What a nanobody needs to engage a RelE/ParE family toxin

The starting design was a 126-residue nanobody, set against a type II toxin-antitoxin system RelE/ParE family toxin from a Candidatus Bathyarchaeota archaeon.

Target sequence: MTYTVLLSRQAENFYKKLNTPLKDKVREALIALQNQPRLGKPLHGDLKGNYSIRIGKIRIIYSVSEKDKTIYTVAIGPRKTVYQK

Starting nanobody: QVQLVESGGGLVQAGGSLRLSCAASGRTSSIYFVGWFRQAQGKEREFVATIAWSLGITYYTNSVKGRFTISRDDATNTVYLQMNSLKPEDTAIYYCAALVKFRPVRISRPESYDYWGQGTQVTVSS

Here is the predicted structure of the unmutated complex.
């Protein structure tokens, strides 16, 4: 069974601006997450309940809903700014 | 558009080791995953292991965890399956396969993979 992946508006907008090699890496990561949703590093503090996965200089921040069988991609962006949302 | 060639199969005693190679050529920039599947005589093809092409994330079927290691050499576009502590039940034709289409699929299912190698025989004697 695989999970559905939904991108937030911020995540979708950032993804669209990526060059092709980085878009491909993000797509590869999304396939991986659909098959094993908790591959990312668990986050703490204000972001508790979320996970991150690193792709070079950028991070994907997401949460997992077992009820919906869905990965909610909250943000994609540089490490320095992605956690500020 | 992607060609895959397996090598490294052979006859080995139980408890022994083999390393399989899968050399990828052609449009390798399109690959998301390369996986190994195996088919024993009279049985369906089953998942062994797969690796994310760029990110290196690995997945294994339960029966090979701790014994088999999948890896990739970026310089040669080659994926390896290091098989240790081999058992007679590991005897099979081993196939490598490449997943190149981005869609919701299970990476452990053969039908998710778009290109296949010819296979290499691994025989483990007791």
């Amino acid at each position: 069974m695989t999970y559905t992946v939904l991108l937030s508006r911020q995540a979708e907008n950032f993804y669209k601006k990526l060059n092709t090699p980085l878009k491909d890496k993000v797509r590869e990561a999304l396939i991986a997450l659909q098959n094993q949703p908790r591959l990312g590093k668990p986050l703490h503090g204000d972001l508790k309940g979320n996970y991150s996965i690193r792709i070079g200089k950028i991070r994907i921040i997401y949460s997992v809903s077992e009820k919906d069988k869905t990965i909610y991609t909250v943000a994609i962006g540089p490490r320095k700014t992605v956690y500020q949302k | 558009q992607v060609q895959l060639v397996e090598s490294g199969g052979g006859l080995v005693q139980a408890g022994g080791s083999l390393r399989l190679s899968c050399a990828a050529s052609g449009r390798t920039s399109s690959i998301y995953f390369v996986g190994w599947f195996r088919q024993a005589q009279g049985k369906e093809r089953e998942f062994v292991a797969t690796i994310a092409w760029s990110l290196g994330i690995t997945y294994y079927t339960n029966s090979v965890k701790g014994r088999f290691t999948i890896s990739r050499d970026d310089a040669t576009n080659t994926v390896y399956l290091q098989m240790n502590s081999l058992k007679p039940e590991d005897t099979a034709i081993y196939y490598c396969a490449a997943l190149v289409k981005f869609r919701p699929v299970r990476i452990s299912r053969p039908e998710s993979y778009d290109y296949w190698g010819q296979g290499t025989q691994v025989t483990v004697s007791s």

Its CDR1 and CDR2 loops lay along the target helix running from Asp24 to Asn35, while CDR3 reached both that helix and the target's N-terminus. Numbering is sequential along each chain, with no antibody scheme. All structures and binding outcomes here were computed, not measured. Each round altered the template, meaning the best design so far, and every change refers to the nanobody.

1. Ile107Val shortened a CDR3 residue that rested against target Asn35 and hydrogen-bonded to it through the backbone. Predicted engagement with the target intensified, and the variant became the template. Valine kept the same contacts, while nanobody Arg106 gained a hydrogen bond to the backbone of target Met1. The smaller side chain may have let the loop settle differently.

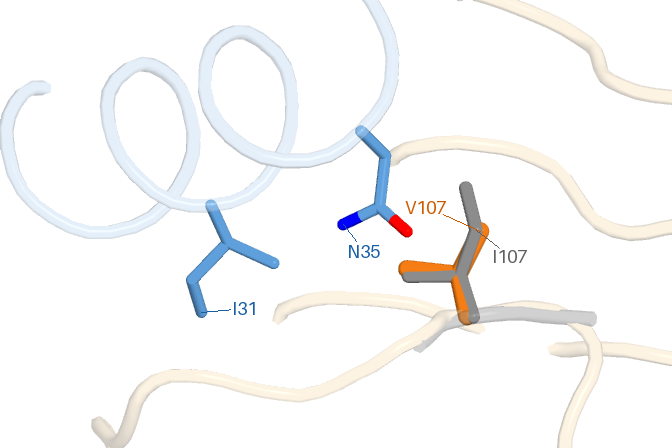
Ile107Val beside target Ile31 and Asn35, with the old side chain gray, the new one orange and target residues blue. Only one of the repeated predictions is pictured each time, with dashes for its possible hydrogen bonds; the text counts only contacts that most of the models share.

2. Ser54Pro and Tyr59Phe altered CDR2. Ser54 touched target Lys25 and bonded to Glu28 through both backbone and side chain; Tyr59 bonded to the target's Ala32 backbone and lay against Asn35 and Gln36. The variant lost much of its predicted affinity and was dropped. It could not be placed reliably on the target. Both hydroxyls were gone, and proline lacks a backbone NH, so lost hydrogen bonding was a plausible cause.

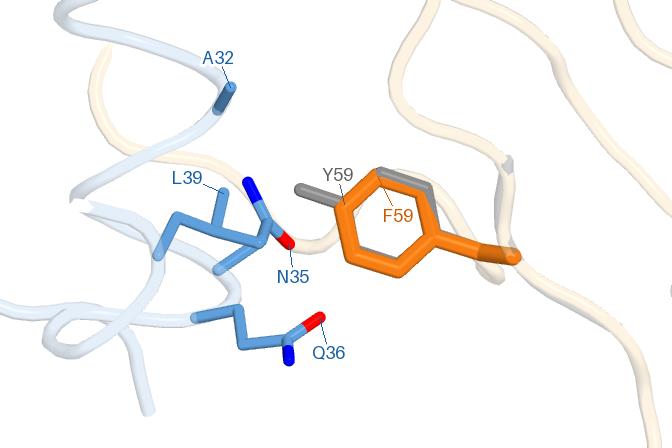
Tyr59Phe laid onto the earlier pose, near target Ala32, Asn35, Gln36 and Leu39.

3. Phe33His and Leu55Gly replaced two hydrophobic residues. Phe33 covered target Ile31 and Ala32, and Leu55 lay on target Glu28 and Ala29, with a backbone bond to Glu28. The pair was predicted to bind far more loosely, so the template stayed. No dependable pose emerged. A more polar ring and a missing side chain may together have left too little nonpolar surface against the helix.

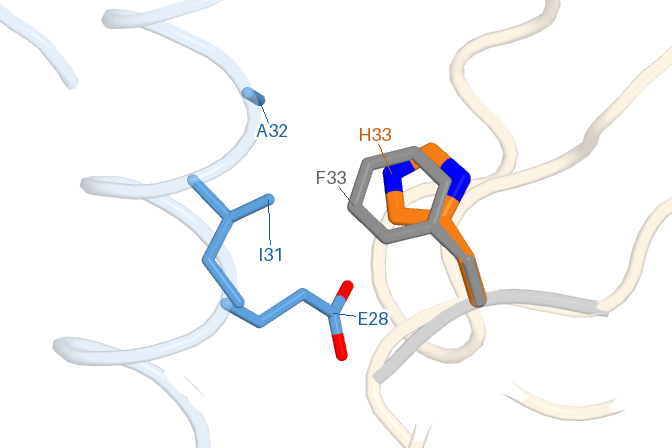
Phe33His laid onto the earlier pose, near target Glu28, Ile31 and Ala32.

4. Tyr32Leu and Phe33Tyr changed neighbours in CDR1. Tyr32 spanned target Asp24, Arg27, Glu28 and Ile31, beside Phe33 on Ile31 and Ala32. The changes helped predicted binding greatly, and both were carried forward. Leu32 kept all but the Ile31 contact. Tyr33 lay against Glu28 and Ile31 and hydrogen-bonded to the backbone of Glu28 and Ala32, which probably anchored the ring. Elsewhere, nanobody Thr58 and Val105 gained backbone bonds to target Gln36 and Gln34, respectively, while Tyr59, Val105 and Arg106 gave up their earlier hydrogen bonds.

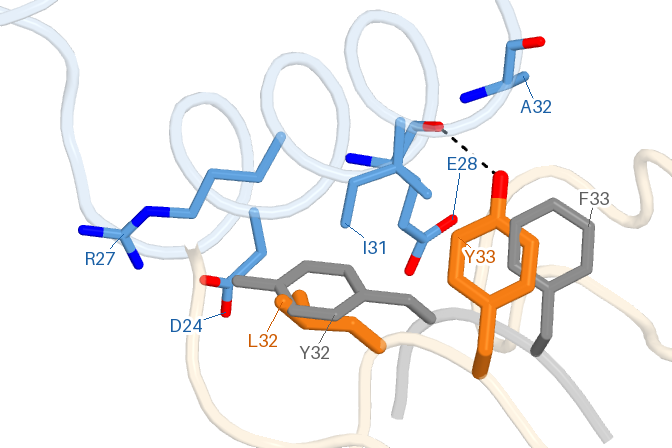
Tyr32Leu and Phe33Tyr with target Asp24, Arg27, Glu28, Ile31 and Ala32.

5. Ile31Lys put a positive charge on a CDR1 residue that only grazed target Glu28. Modelled engagement faded, and the change was discarded. Lysine also only grazed Glu28, forming no salt bridge. Nanobody Ile57 lost its contact with target Leu39, and Thr58 its bond to Gln36, suggesting an indirect effect on the pose.

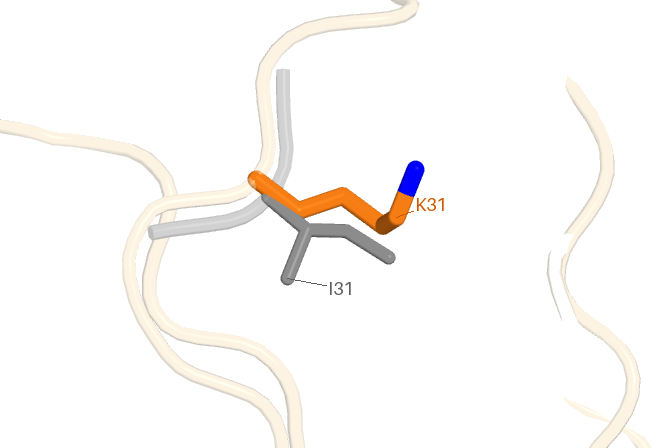
Ile31Lys in the nanobody, with no target residue close enough to be drawn.

6. Ser29Asp and Leu55Ala came next. Ser29 brushed target Asp24, while Leu55 now covered target Lys25, Glu28 and Ala29. Predicted affinity fell sharply, and neither was kept. Ala55 retained the Lys25 contact and the backbone bond but no longer covered Glu28 or Ala29, and nanobody Leu32 lost touch with Asp24. Reduced packing, repulsion between Asp29 and target Asp24, or both could have been responsible.

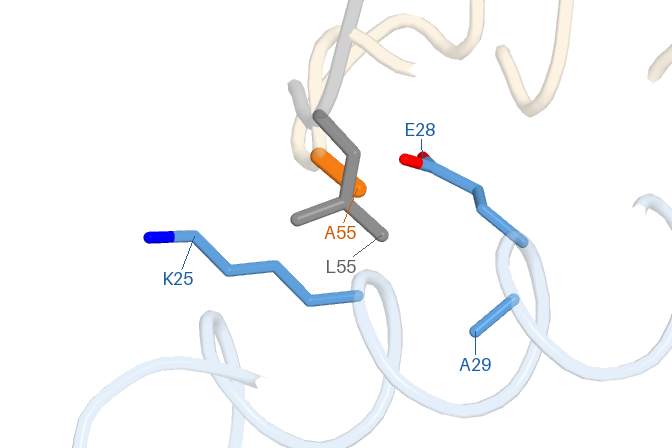
Leu55Ala beside target Lys25, Glu28 and Ala29.

7. Tyr59Arg and Val105Ile acted near the helix's end, where Tyr59 lay against target Asn35 and Gln36 and Val105 made its backbone bond to Gln34. The variant was expected to bind much more loosely and was set aside. Arg59 hardly reached its partners, and the backbone bond at position 105 moved to Asn35. A flexible arginine may have been a poor substitute for a flat ring, though the isoleucine could also have contributed.

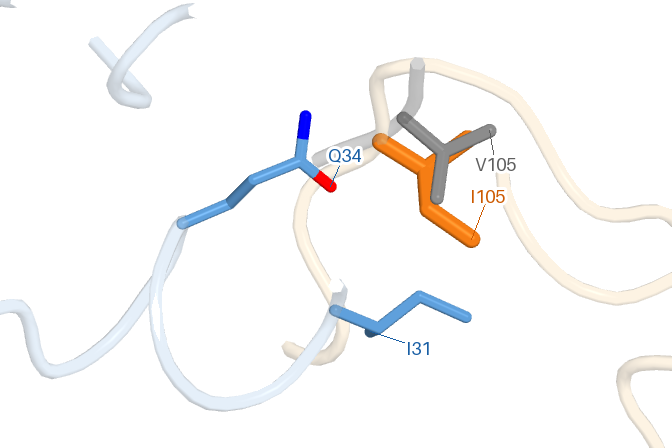
Val105Ile beside target Ile31 and Gln34.

8. Tyr33Asp and Ser54Lys introduced charges at two residues that hydrogen-bonded to target Glu28. They hurt predicted binding badly, leaving the template in place. The complex had no trustworthy pose. Aspartate would have brought a like charge toward Glu28 while removing the ring, and lysine would have placed a long, positive side chain near target Lys25.

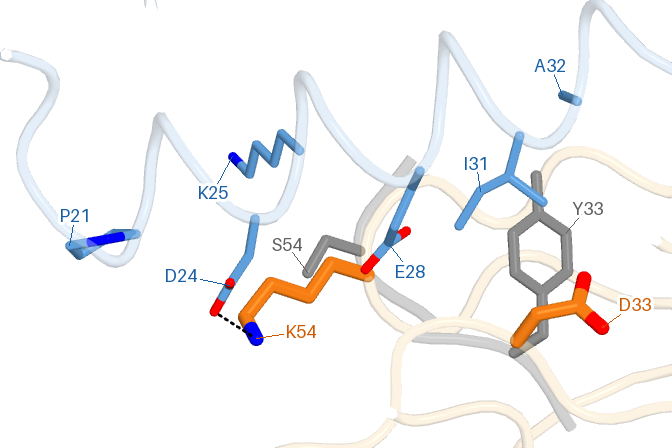
Tyr33Asp and Ser54Lys near target Asp24, Lys25, Glu28, Ile31 and Ala32.

9. Ile57Leu and Thr58Glu altered a CDR2 stretch where Ile57 nestled against target Ala32 and Leu39 and the Thr58 backbone bonded to Gln36. Computed engagement faded markedly, and the pair was rejected. Leu57 only skimmed its partners, and Glu58 made no lasting contact. Both original residues were beta-branched, which may have helped hold this stretch in shape.

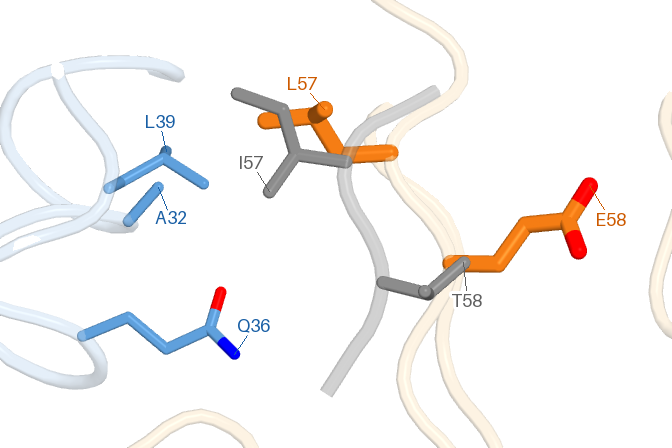
Ile57Leu and Thr58Glu near target Ala32, Gln36 and Leu39.

10. Tyr59Arg returned, this time with Val107Thr. Both original residues touched target Asn35, Tyr59 also meeting Gln36 and Val107 contributing a backbone bond. The variant lost predicted affinity and was not adopted. Both new side chains hydrogen-bonded to Asn35, but nanobody Val105 lost its bond to Gln34. The added bonds may not have repaid the cost of taking polar groups out of water.

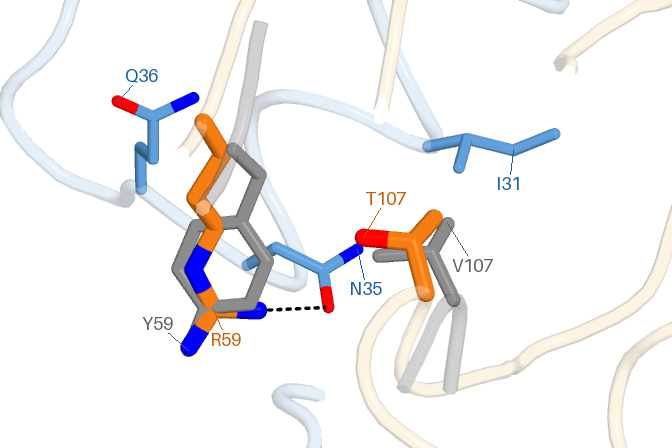
Tyr59Arg and Val107Thr with target Ile31, Asn35 and Gln36.

11. Leu55Val and Val107Leu reshaped the hydrophobic residues facing target Lys25, Glu28 and Ala29 in CDR2 and target Asn35 in CDR3. The variant was predicted to bind about as tightly as the template, which was retained. Val55 traded Ala29 for target Ile55, Leu107 added target Ile31, and the Val105 backbone bond shifted to Asn35. Both sites seemed to tolerate similar aliphatic side chains, unless opposing effects cancelled.

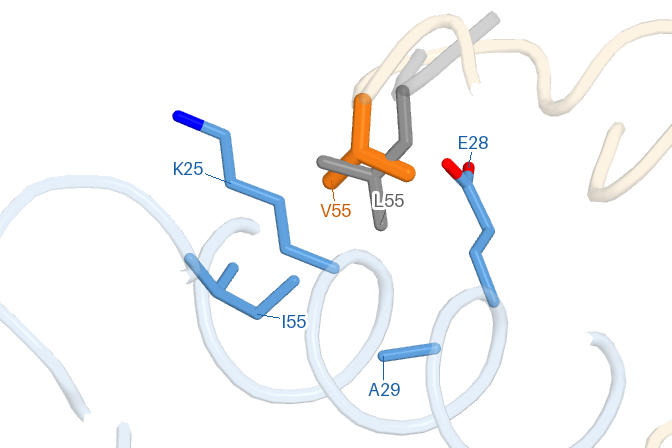
Leu55Val with target Lys25, Glu28, Ala29 and Ile55.

12. Phe102Tyr and Arg106Glu changed CDR3. Phe102 rested on target Arg27, Leu30 and Ile31, and Arg106 touched and hydrogen-bonded to target Thr2. The pair helped predicted binding and entered the template. Tyr102 kept Arg27 and Ile31, Glu106 touched Thr2 without the bond, and nanobody Val107 drew away from Asn35. These thinner contacts did not explain the gain.

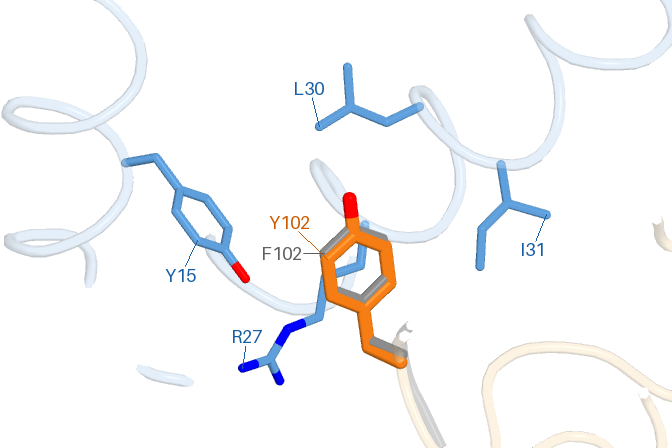
Phe102Tyr with target Tyr15, Arg27, Leu30 and Ile31.

13. Ser54Ala removed the hydroxyl that bonded to target Glu28, and Glu106Arg restored arginine beside target Thr2. Predicted engagement weakened, so neither was carried forward. Ala54 kept the backbone bond and the Lys25 contact, and Arg106 regained its bond to Thr2. Losing the serine's bond was a plausible cost, but so was undoing part of the previous round.

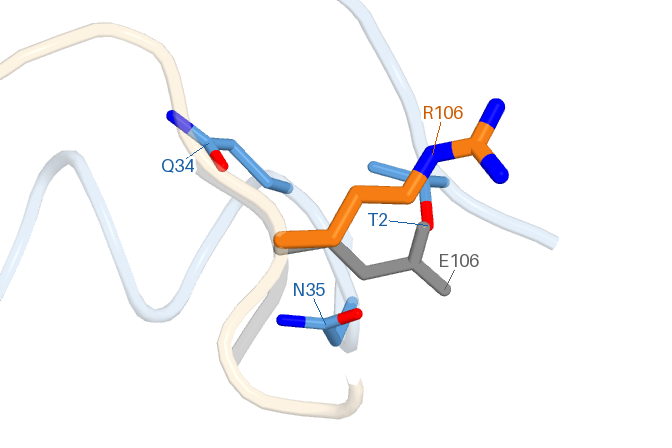
Glu106Arg near target Thr2, Gln34 and Asn35.

14. Tyr33Phe removed only the hydroxyl that bonded to the backbone of target Glu28 and Ala32. The variant lost a great deal of predicted affinity, and tyrosine stayed. Phe33 sat on Ile31 and Ala32, as in the starting design. Nanobody Tyr59 and Val107 recovered earlier bonds, but Ala52, Leu55 and Thr58 lost contacts with target Glu28, Lys25 and Gln36, respectively. This lone change isolated the hydroxyl's value and suggested that it also positioned CDR2.

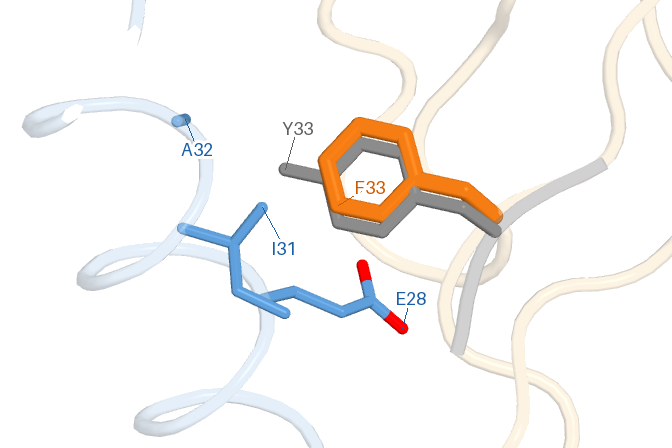
Tyr33Phe with target Glu28, Ile31 and Ala32.

15. Arg103Ser and Val107Ile changed a residue with no persistent target contact and one that now only brushed target Ile31 and Asn35. Modelled binding was about as tight as before, and the template stood. Ser103 remained out of contact, while Ile107 pressed more closely on both partners. That extra packing apparently mattered little in this setting.

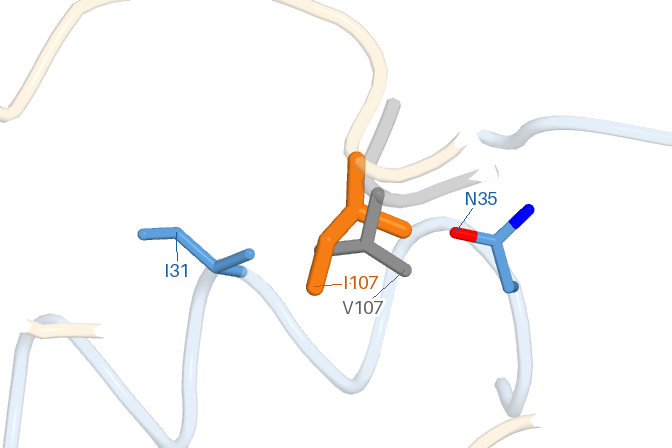
Val107Ile beside target Ile31 and Asn35.

16. Ser108Pro and Pro110Ala relocated a proline within CDR3. Ser108 lightly touched target Asn35, and Pro110 had no regular partner. The changes hurt predicted binding severely and were discarded. Pro108 lay against Asn35 and Ala110 stayed clear, so contacts did not account for the loss. Moving a rigid residue may have disturbed the loop's shape.

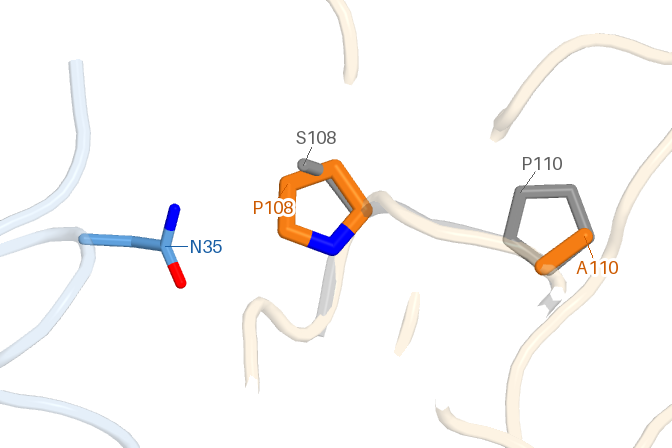
Ser108Pro and Pro110Ala near target Asn35.

The best design overall came from round 12 and carried Tyr32Leu, Phe33Tyr, Phe102Tyr, Arg106Glu and Ile107Val. It was predicted to bind far better than the start, with a confidently modelled interface.

Final nanobody: QVQLVESGGGLVQAGGSLRLSCAASGRTSSILYVGWFRQAQGKEREFVATIAWSLGITYYTNSVKGRFTISRDDATNTVYLQMNSLKPEDTAIYYCAALVKYRPVEVSRPESYDYWGQGTQVTVSS

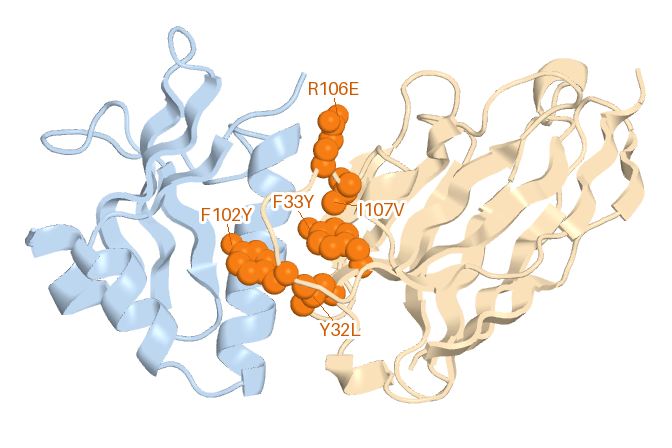
The final complex, with the target pale blue, the nanobody pale orange and side chains that differ from the start as orange spheres.

The predictions favored a binder that covered the target helix and hydrogen-bonded around its Glu28. The clearest preference was for tyrosine at nanobody position 33, with its ring on target Ile31 and its hydroxyl reaching the helix backbone. Evidence elsewhere came mostly from paired changes. It favored leucine at 32, a small hydrogen-bonding serine at 54, leucine or valine at 55, and Ile57, Thr58 and Tyr59 facing target Ala32, Asn35, Gln36 and Leu39. In CDR3, it favored Tyr102 over target Arg27 and Ile31 together with Glu106, valine at 105 and an aliphatic residue at 107.

The predictions disfavored removing the Tyr33 hydroxyl or placing lysine at nanobody position 31. They also went against variants that cut position 55 to alanine or glycine, put charges at 33, 54, 58 or 59, or introduced proline at 54 or 108.